Scientist: What is the target?

Colleague: It is the UPF0178 protein IME96_06635 from a Pseudomonadota bacterium, possibly just one domain of it. The binder is a nanobody.

Scientist: And the site? Here are the sequences, each numbered sequentially rather than by an antibody scheme.

Target: MESSEIGGDAKSQTEAAPRLFIDADGFPNIDLSLEIAKNNHIDVVLVGNYTQNLSRFEGRQGVEIMEVAEGSDAADFSIISAVKKGDMLLTGDIGLASVVLAAGVKVLDSRGNEYRAETIDYRLHKRHEGKKRRRGGGRTKGPRKLTSDDIEKFENKLNRLIDMASPSTSSG

Starting nanobody: EVQLVESGGGLVQAGGSLGLSCSASGLTVSSRPMGWYRQAPGKQREFVARINTWGRTYYADTVKGRFTISRDNAKNTVYLQMNSLKPEDTAVYYCSSDSSVVGEYWGQGTLVTVSS

Predicted complex (target, then binder):
Amino acid sequence: MESSEIGGDAKSQTEAAPRLFIDADGFPNIDLSLEIAKNNHIDVVLVGNYTQNLSRFEGRQGVEIMEVAEGSDAADFSIISAVKKGDMLLTGDIGLASVVLAAGVKVLDSRGNEYRAETIDYRLHKRHEGKKRRRGGGRTKGPRKLTSDDIEKFENKLNRLIDMASPSTSSG
Amino acid sequence: EVQLVESGGGLVQAGGSLGLSCSASGLTVSSRPMGWYRQAPGKQREFVARINTWGRTYYADTVKGRFTISRDNAKNTVYLQMNSLKPEDTAVYYCSSDSSVVGEYWGQGTLVTVSS
Repeated sequence: MESSEIGGDAKSQTEAAPRLFIDADGFPNIDLSLEIAKNNHIDVVLVGNYTQNLSRFEGRQGVEIMEVAEGSDAADFSIISAVKKGDMLLTGDIGLASVVLAAGVKVLDSRGNEYRAETIDYRLHKRHEGKKRRRGGGRTKGPRKLTSDDIEKFENKLNRLIDMASPSTSSG
Repeated sequence: EVQLVESGGGLVQAGGSLGLSCSASGLTVSSRPMGWYRQAPGKQREFVARINTWGRTYYADTVKGRFTISRDNAKNTVYLQMNSLKPEDTAVYYCSSDSSVVGEYWGQGTLVTVSS
């Protein structure tokens, strides 16, 4: 049997079992996300580098740690290469989100906002304007601190996302 | 060295049942998602069933209610029980192991033929 047919296969696009990928770089809700995944019996791939203290999660049932080199490009590449249609991704990186949405991956940020293919270009434009404003001497605020309402929204949205990824009543 | 070895394939009449086994070595079936795929002549390989590390199962719509994936951790073996078989189920069935870190492993397959 040959293994070179991984990903991009039409059958894998429609029926892959869901996993939850977590882009650990700067993502504040990791422990909550792992608890939600555990309660819903969903396998997790936790992606990050050594500076993000991922070793504290080694040995946990259903958690696979994908250690990558420092730098956002390393994590992005690894996630893009590993995801399959039907997977879910947690990230604040809209650039990464835009790529994996095309692969049929559902994407949620730390505040419970779902990235959508129909609006992703607009959000990319707003991010670009923020960078341009900072370079031109203008100021934008860094990310505001998460509130209890943000965390509740995130928790509710993640649970719903997982439920939608497994809509079947099939028994195990 | 990882090996997945399927067995249990054969010829069966439509409406019949057949159980497939996948014996694993070099990995532990309970520590990663395990699954079954199939490939009919001239067609692309298609997903059949998957069991995750929690024991949660997933099925292709074409086999729901007829096929059951399970595993026996003590024997390090994954099973596919196929009931109410149809000629359309004729294919080579492959056992798979899916790890995002080390990639996918595949067995050599076992042929299932369902005669009408």

Colleague: The site spans target strands carrying R19, F21, V45 and V63 to M66, plus nearby loops including A16 to P18, H41 to D43, and K84. All structures and outcomes here are computed, with nothing measured in a lab.

Scientist: The first step is Y59E in the binder's CDR2, where tyrosine only grazes target S171. What happens?

Colleague: It ranks about the same, so the baseline, our best design so far, stays. The glutamate finds no lasting partner, suggesting this position lies outside the working interface.

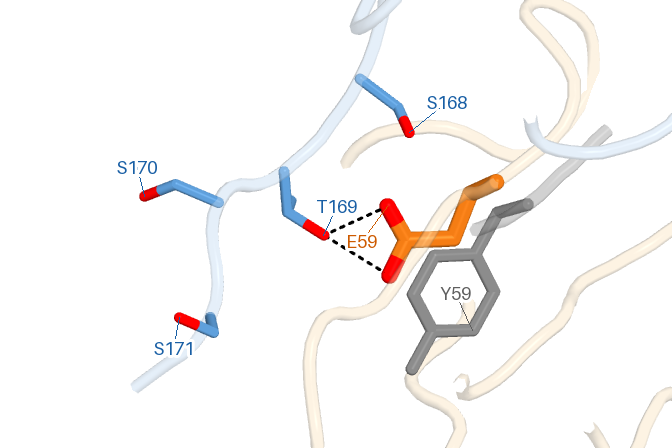
Y59E beside target S168 to S171, with the old side chain gray, the new one orange and target residues blue. Only one of the repeated predictions is pictured each time, with dashes for its possible hydrogen bonds; the text goes by what most predictions agree on, which may be fewer bonds.

Scientist: What about T53M? This CDR2 threonine rests against target D43 and hydrogen-bonds to it, while its backbone bonds to D43 and Q61.

Colleague: Predicted affinity increases, and T53M joins the baseline. Methionine keeps only the backbone bond to D43 but stretches along target G62, V63 and E64. The nanobody repositions, with binder V101 reaching target I65 and binder D98 losing its salt bridge to R19. Broader packing probably outweighs the lost polar contacts.

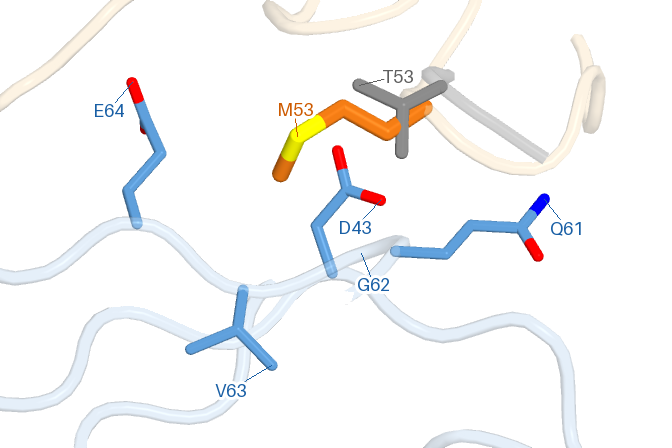
T53M with target D43 and Q61 to E64.

Scientist: And Y58L, replacing a CDR2 ring that lies against target A17, P18 and T169?

Colleague: That ranks worse. Leucine merely brushes target T14 to A16, and as the binder moves, its R50 loses contact with A17. A branched side chain seems a poor substitute for a broad ring here.

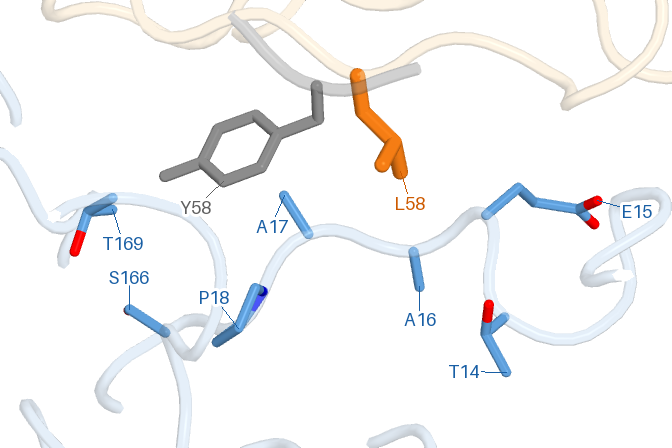
Y58L with target T14 to P18, S166 and T169.

Scientist: M53R changes the methionine lying along target D43 and G62 to E64. How does that fare?

Colleague: It is predicted to weaken binding greatly, so methionine stays. No reliable bound arrangement emerges, leaving no contacts to explain the result. Nearby acids evidently don't guarantee that arginine fits.

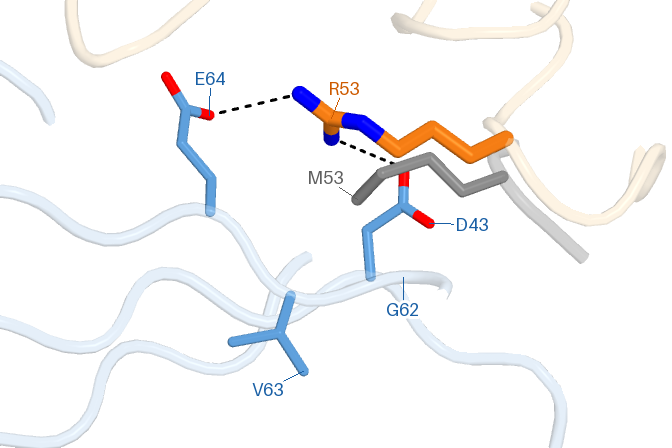
M53R with target D43 and G62 to E64.

Scientist: Take N52G in CDR2. The asparagine hydrogen-bonds to the backbone of target H41 and sits against D43.

Colleague: Predicted affinity decreases sharply. Glycine loses the bond and hardly reaches D43, and the binder settles differently. The amide probably anchors CDR2, though glycine's flexibility could also hurt.

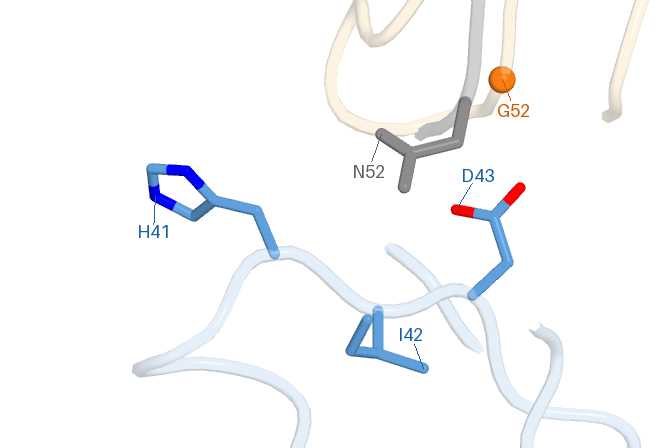
N52G with target H41, I42 and D43.

Scientist: What does Y58H do, with a different ring where tyrosine meets target A17, P18 and T169?

Colleague: It is inferior by the score. Histidine retains only A17. Together with leucine, this suggests the patch needs tyrosine's reach as well as a flat shape.

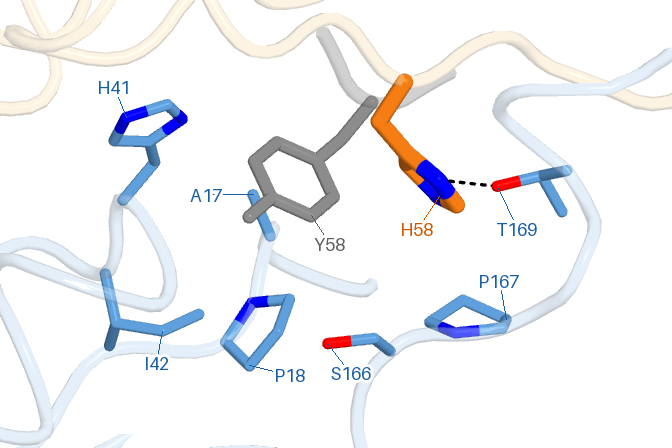
Y58H with target residues including A17, P18 and T169.

Scientist: Next is W54L, also in CDR2. Tryptophan touches target K38, H41, I42, Q61 and G62, and hydrogen-bonds to the I42 backbone.

Colleague: The swap is predicted to impair binding. Leucine keeps most neighbours and gains a backbone bond to D43, but loses K38 and the bond to I42. The indole's size and NH donor probably both matter.

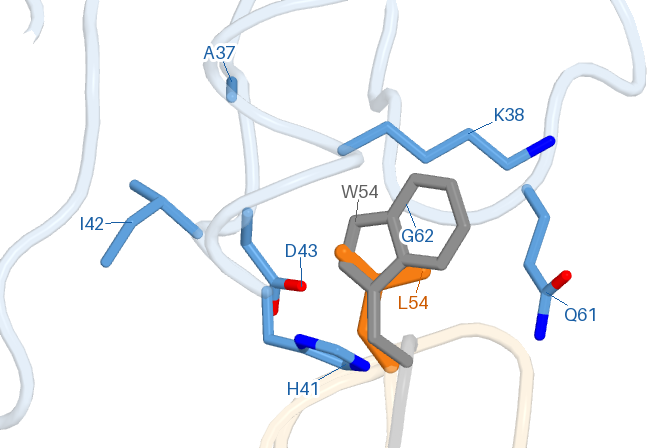
W54L with target residues including K38, H41 to D43, Q61 and G62.

Scientist: In CDR3, how about V101T? Valine sits against target E64, I65 and M66.

Colleague: It ranks worse. Threonine forms side-chain and backbone hydrogen bonds with E64 and keeps M66, but loses I65. The shapes are similar, so the hydroxyl may cost more to strip of water than its bond repays.

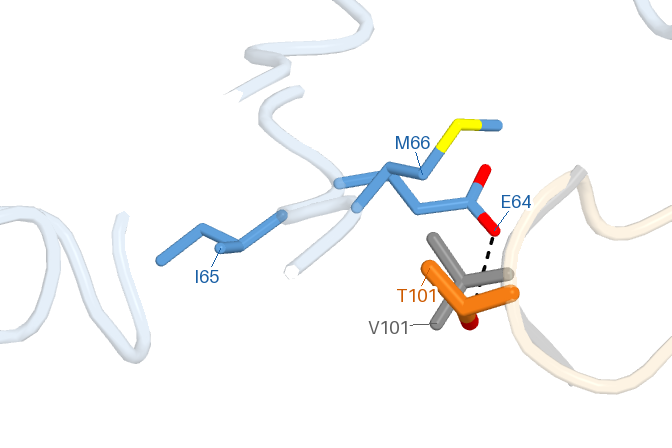
V101T with target E64, I65 and M66.

Scientist: And P33L in CDR1, where proline makes only glancing contact with target D43 and E64?

Colleague: This is predicted to strengthen binding, so the baseline becomes P33L+T53M. Leucine reaches target A17. Binder R56 gains a hydrogen bond to S166 and the binder's S100 backbone regains one to E64, although V101 loses I65. The added nonpolar contact probably helps, and removing proline may let the loop adjust.

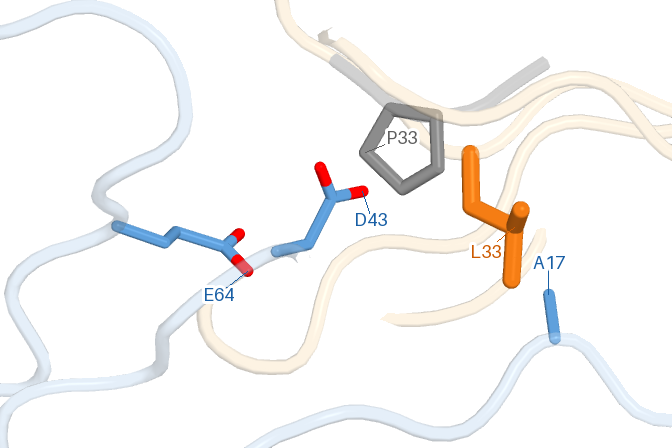
P33L with target A17, D43 and E64.

Scientist: On that baseline, N52A replaces the asparagine that bonds to target H41 and leans on D43. What follows?

Colleague: It ranks far worse. Alanine loses the bond and scarcely meets D43. The binder shifts, and its E104 loses a salt bridge to target K84. Since alanine suffers like glycine, the missing amide is a likelier cause than flexibility.

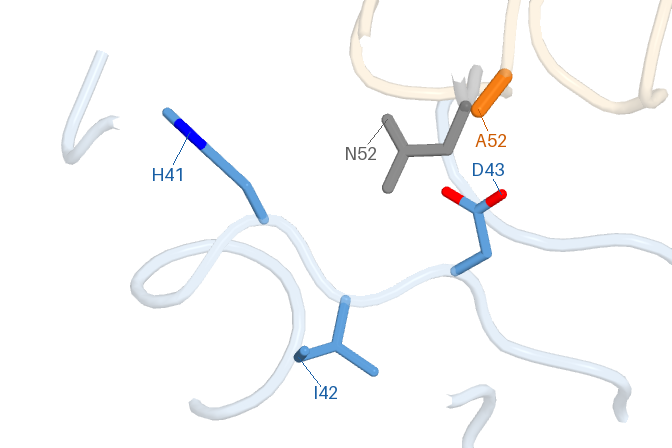
N52A with target H41, I42 and D43.

Scientist: Consider W54Y. Here tryptophan contacts target K38, H41 to D43, Q61 and G62, with its bond to the I42 backbone.

Colleague: Predicted affinity decreases. Tyrosine keeps all that packing except D43, and bonds to the Q61 backbone instead. As with leucine, the I42 bond disappears, so an aromatic ring alone appears insufficient.

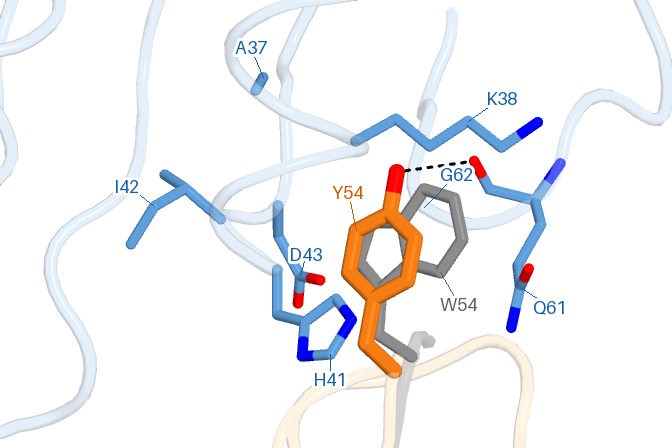
W54Y with target residues including K38, H41 to D43, Q61 and G62.

Scientist: What about V101I, with valine now touching target E64 and M66?

Colleague: Isoleucine is inferior by the score. Despite its extra carbon it contacts only E64, and binder R56 loses its bond to S166. Given the threonine result, this spot seems to suit a side chain that is both compact and nonpolar.

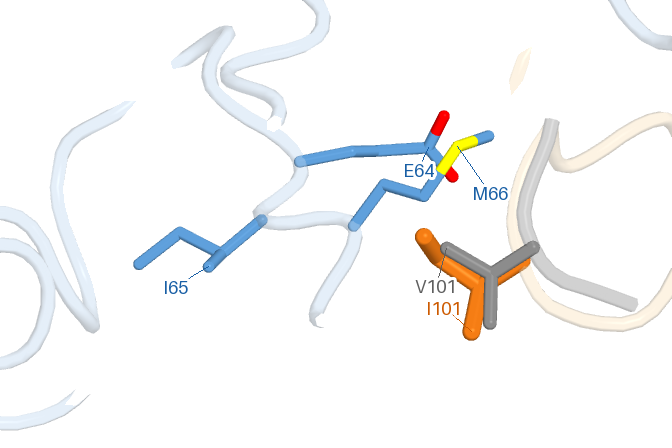
V101I with target E64, I65 and M66.

Scientist: Then S100A in CDR3? Serine hydrogen-bonds to target R19 and lies against F21 and V45, while its backbone bonds to E64.

Colleague: It is predicted to improve binding and is carried forward, giving P33L+T53M+S100A. The binder repositions, and alanine gives up the R19 bond while keeping the rest. A methyl group probably suits the hydrophobic F21 and V45 better than a hydroxyl does.

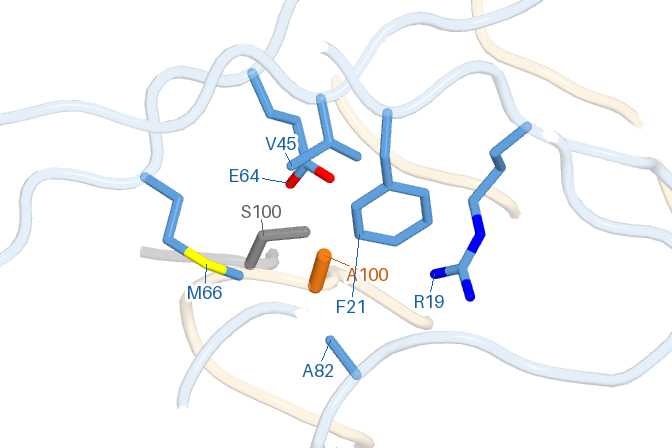
S100A with target residues including R19, F21, V45 and E64.

Scientist: How does N52A fare in this background? Asparagine still bonds to target H41 and touches D43.

Colleague: Again it is predicted to weaken binding greatly. The H41 bond goes, contact with D43 fades and the binder moves. A new backbone bond from binder W54 to D43 apparently cannot replace that anchor.

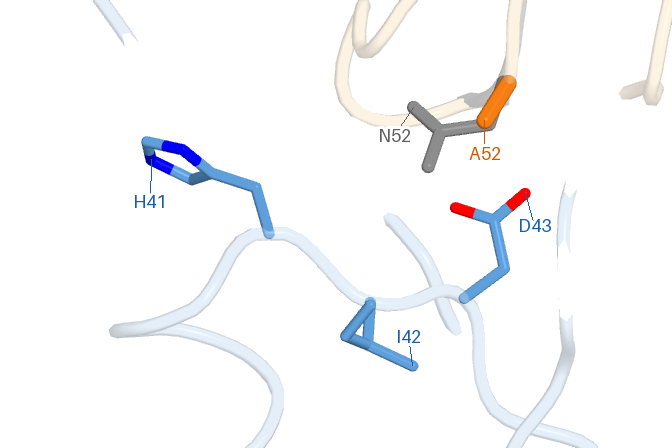
N52A in the S100A background, with target H41, I42 and D43.

Scientist: And S99G, at a CDR3 serine that hydrogen-bonds to target E64?

Colleague: That ranks worse, so serine stays. Glycine only skims E64, the binder shifts, and its E104 loses the salt bridge to K84. This hydroxyl probably helps hold CDR3 in place.

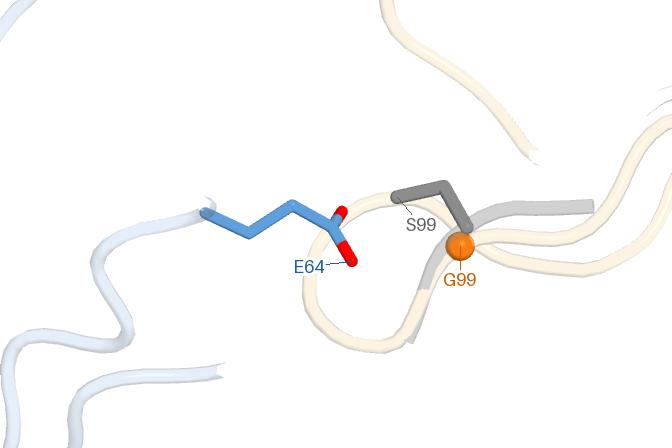
S99G with target E64.

Scientist: Which design is best overall?

Colleague: P33L+T53M+S100A ranks far better than the start, and its interface is predicted with confidence.

Final nanobody: EVQLVESGGGLVQAGGSLGLSCSASGLTVSSRLMGWYRQAPGKQREFVARINMWGRTYYADTVKGRFTISRDNAKNTVYLQMNSLKPEDTAVYYCSSDSAVVGEYWGQGTLVTVSS

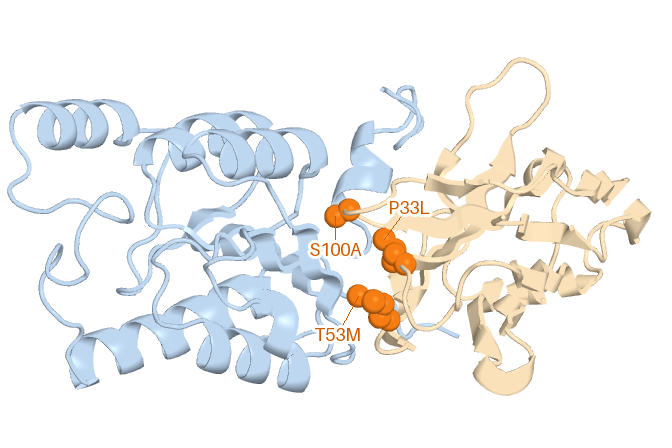
The whole final complex, with the target pale blue, the binder pale orange and the side chains that differ from the start as orange spheres.

Scientist: So what does this target want from a binder?

Colleague: The predictions favor a CDR2 anchored to the target's backbone, with N52 bonding to H41 and W54 to I42, while Y58 covers A17 and P18. They also favor fitted nonpolar side chains: leucine at binder position 33 against A17, methionine at 53 along G62 to E64, alanine at 100 against F21 and V45, and valine at 101 by M66. Binder S99 should keep its bond to E64. Binder D98 and E104 pair with target K84, though neither is tested by a swap.

Avoid removing the amide at 52 or placing arginine at 53, which carry the largest predicted penalties. Smaller side chains at 54, 58 or 99 are also disfavored, as are threonine and isoleucine at 101. Extra hydrogen bonds alone are a poor guide, because this site appears to reward polar groups at particular anchors and close nonpolar packing around them.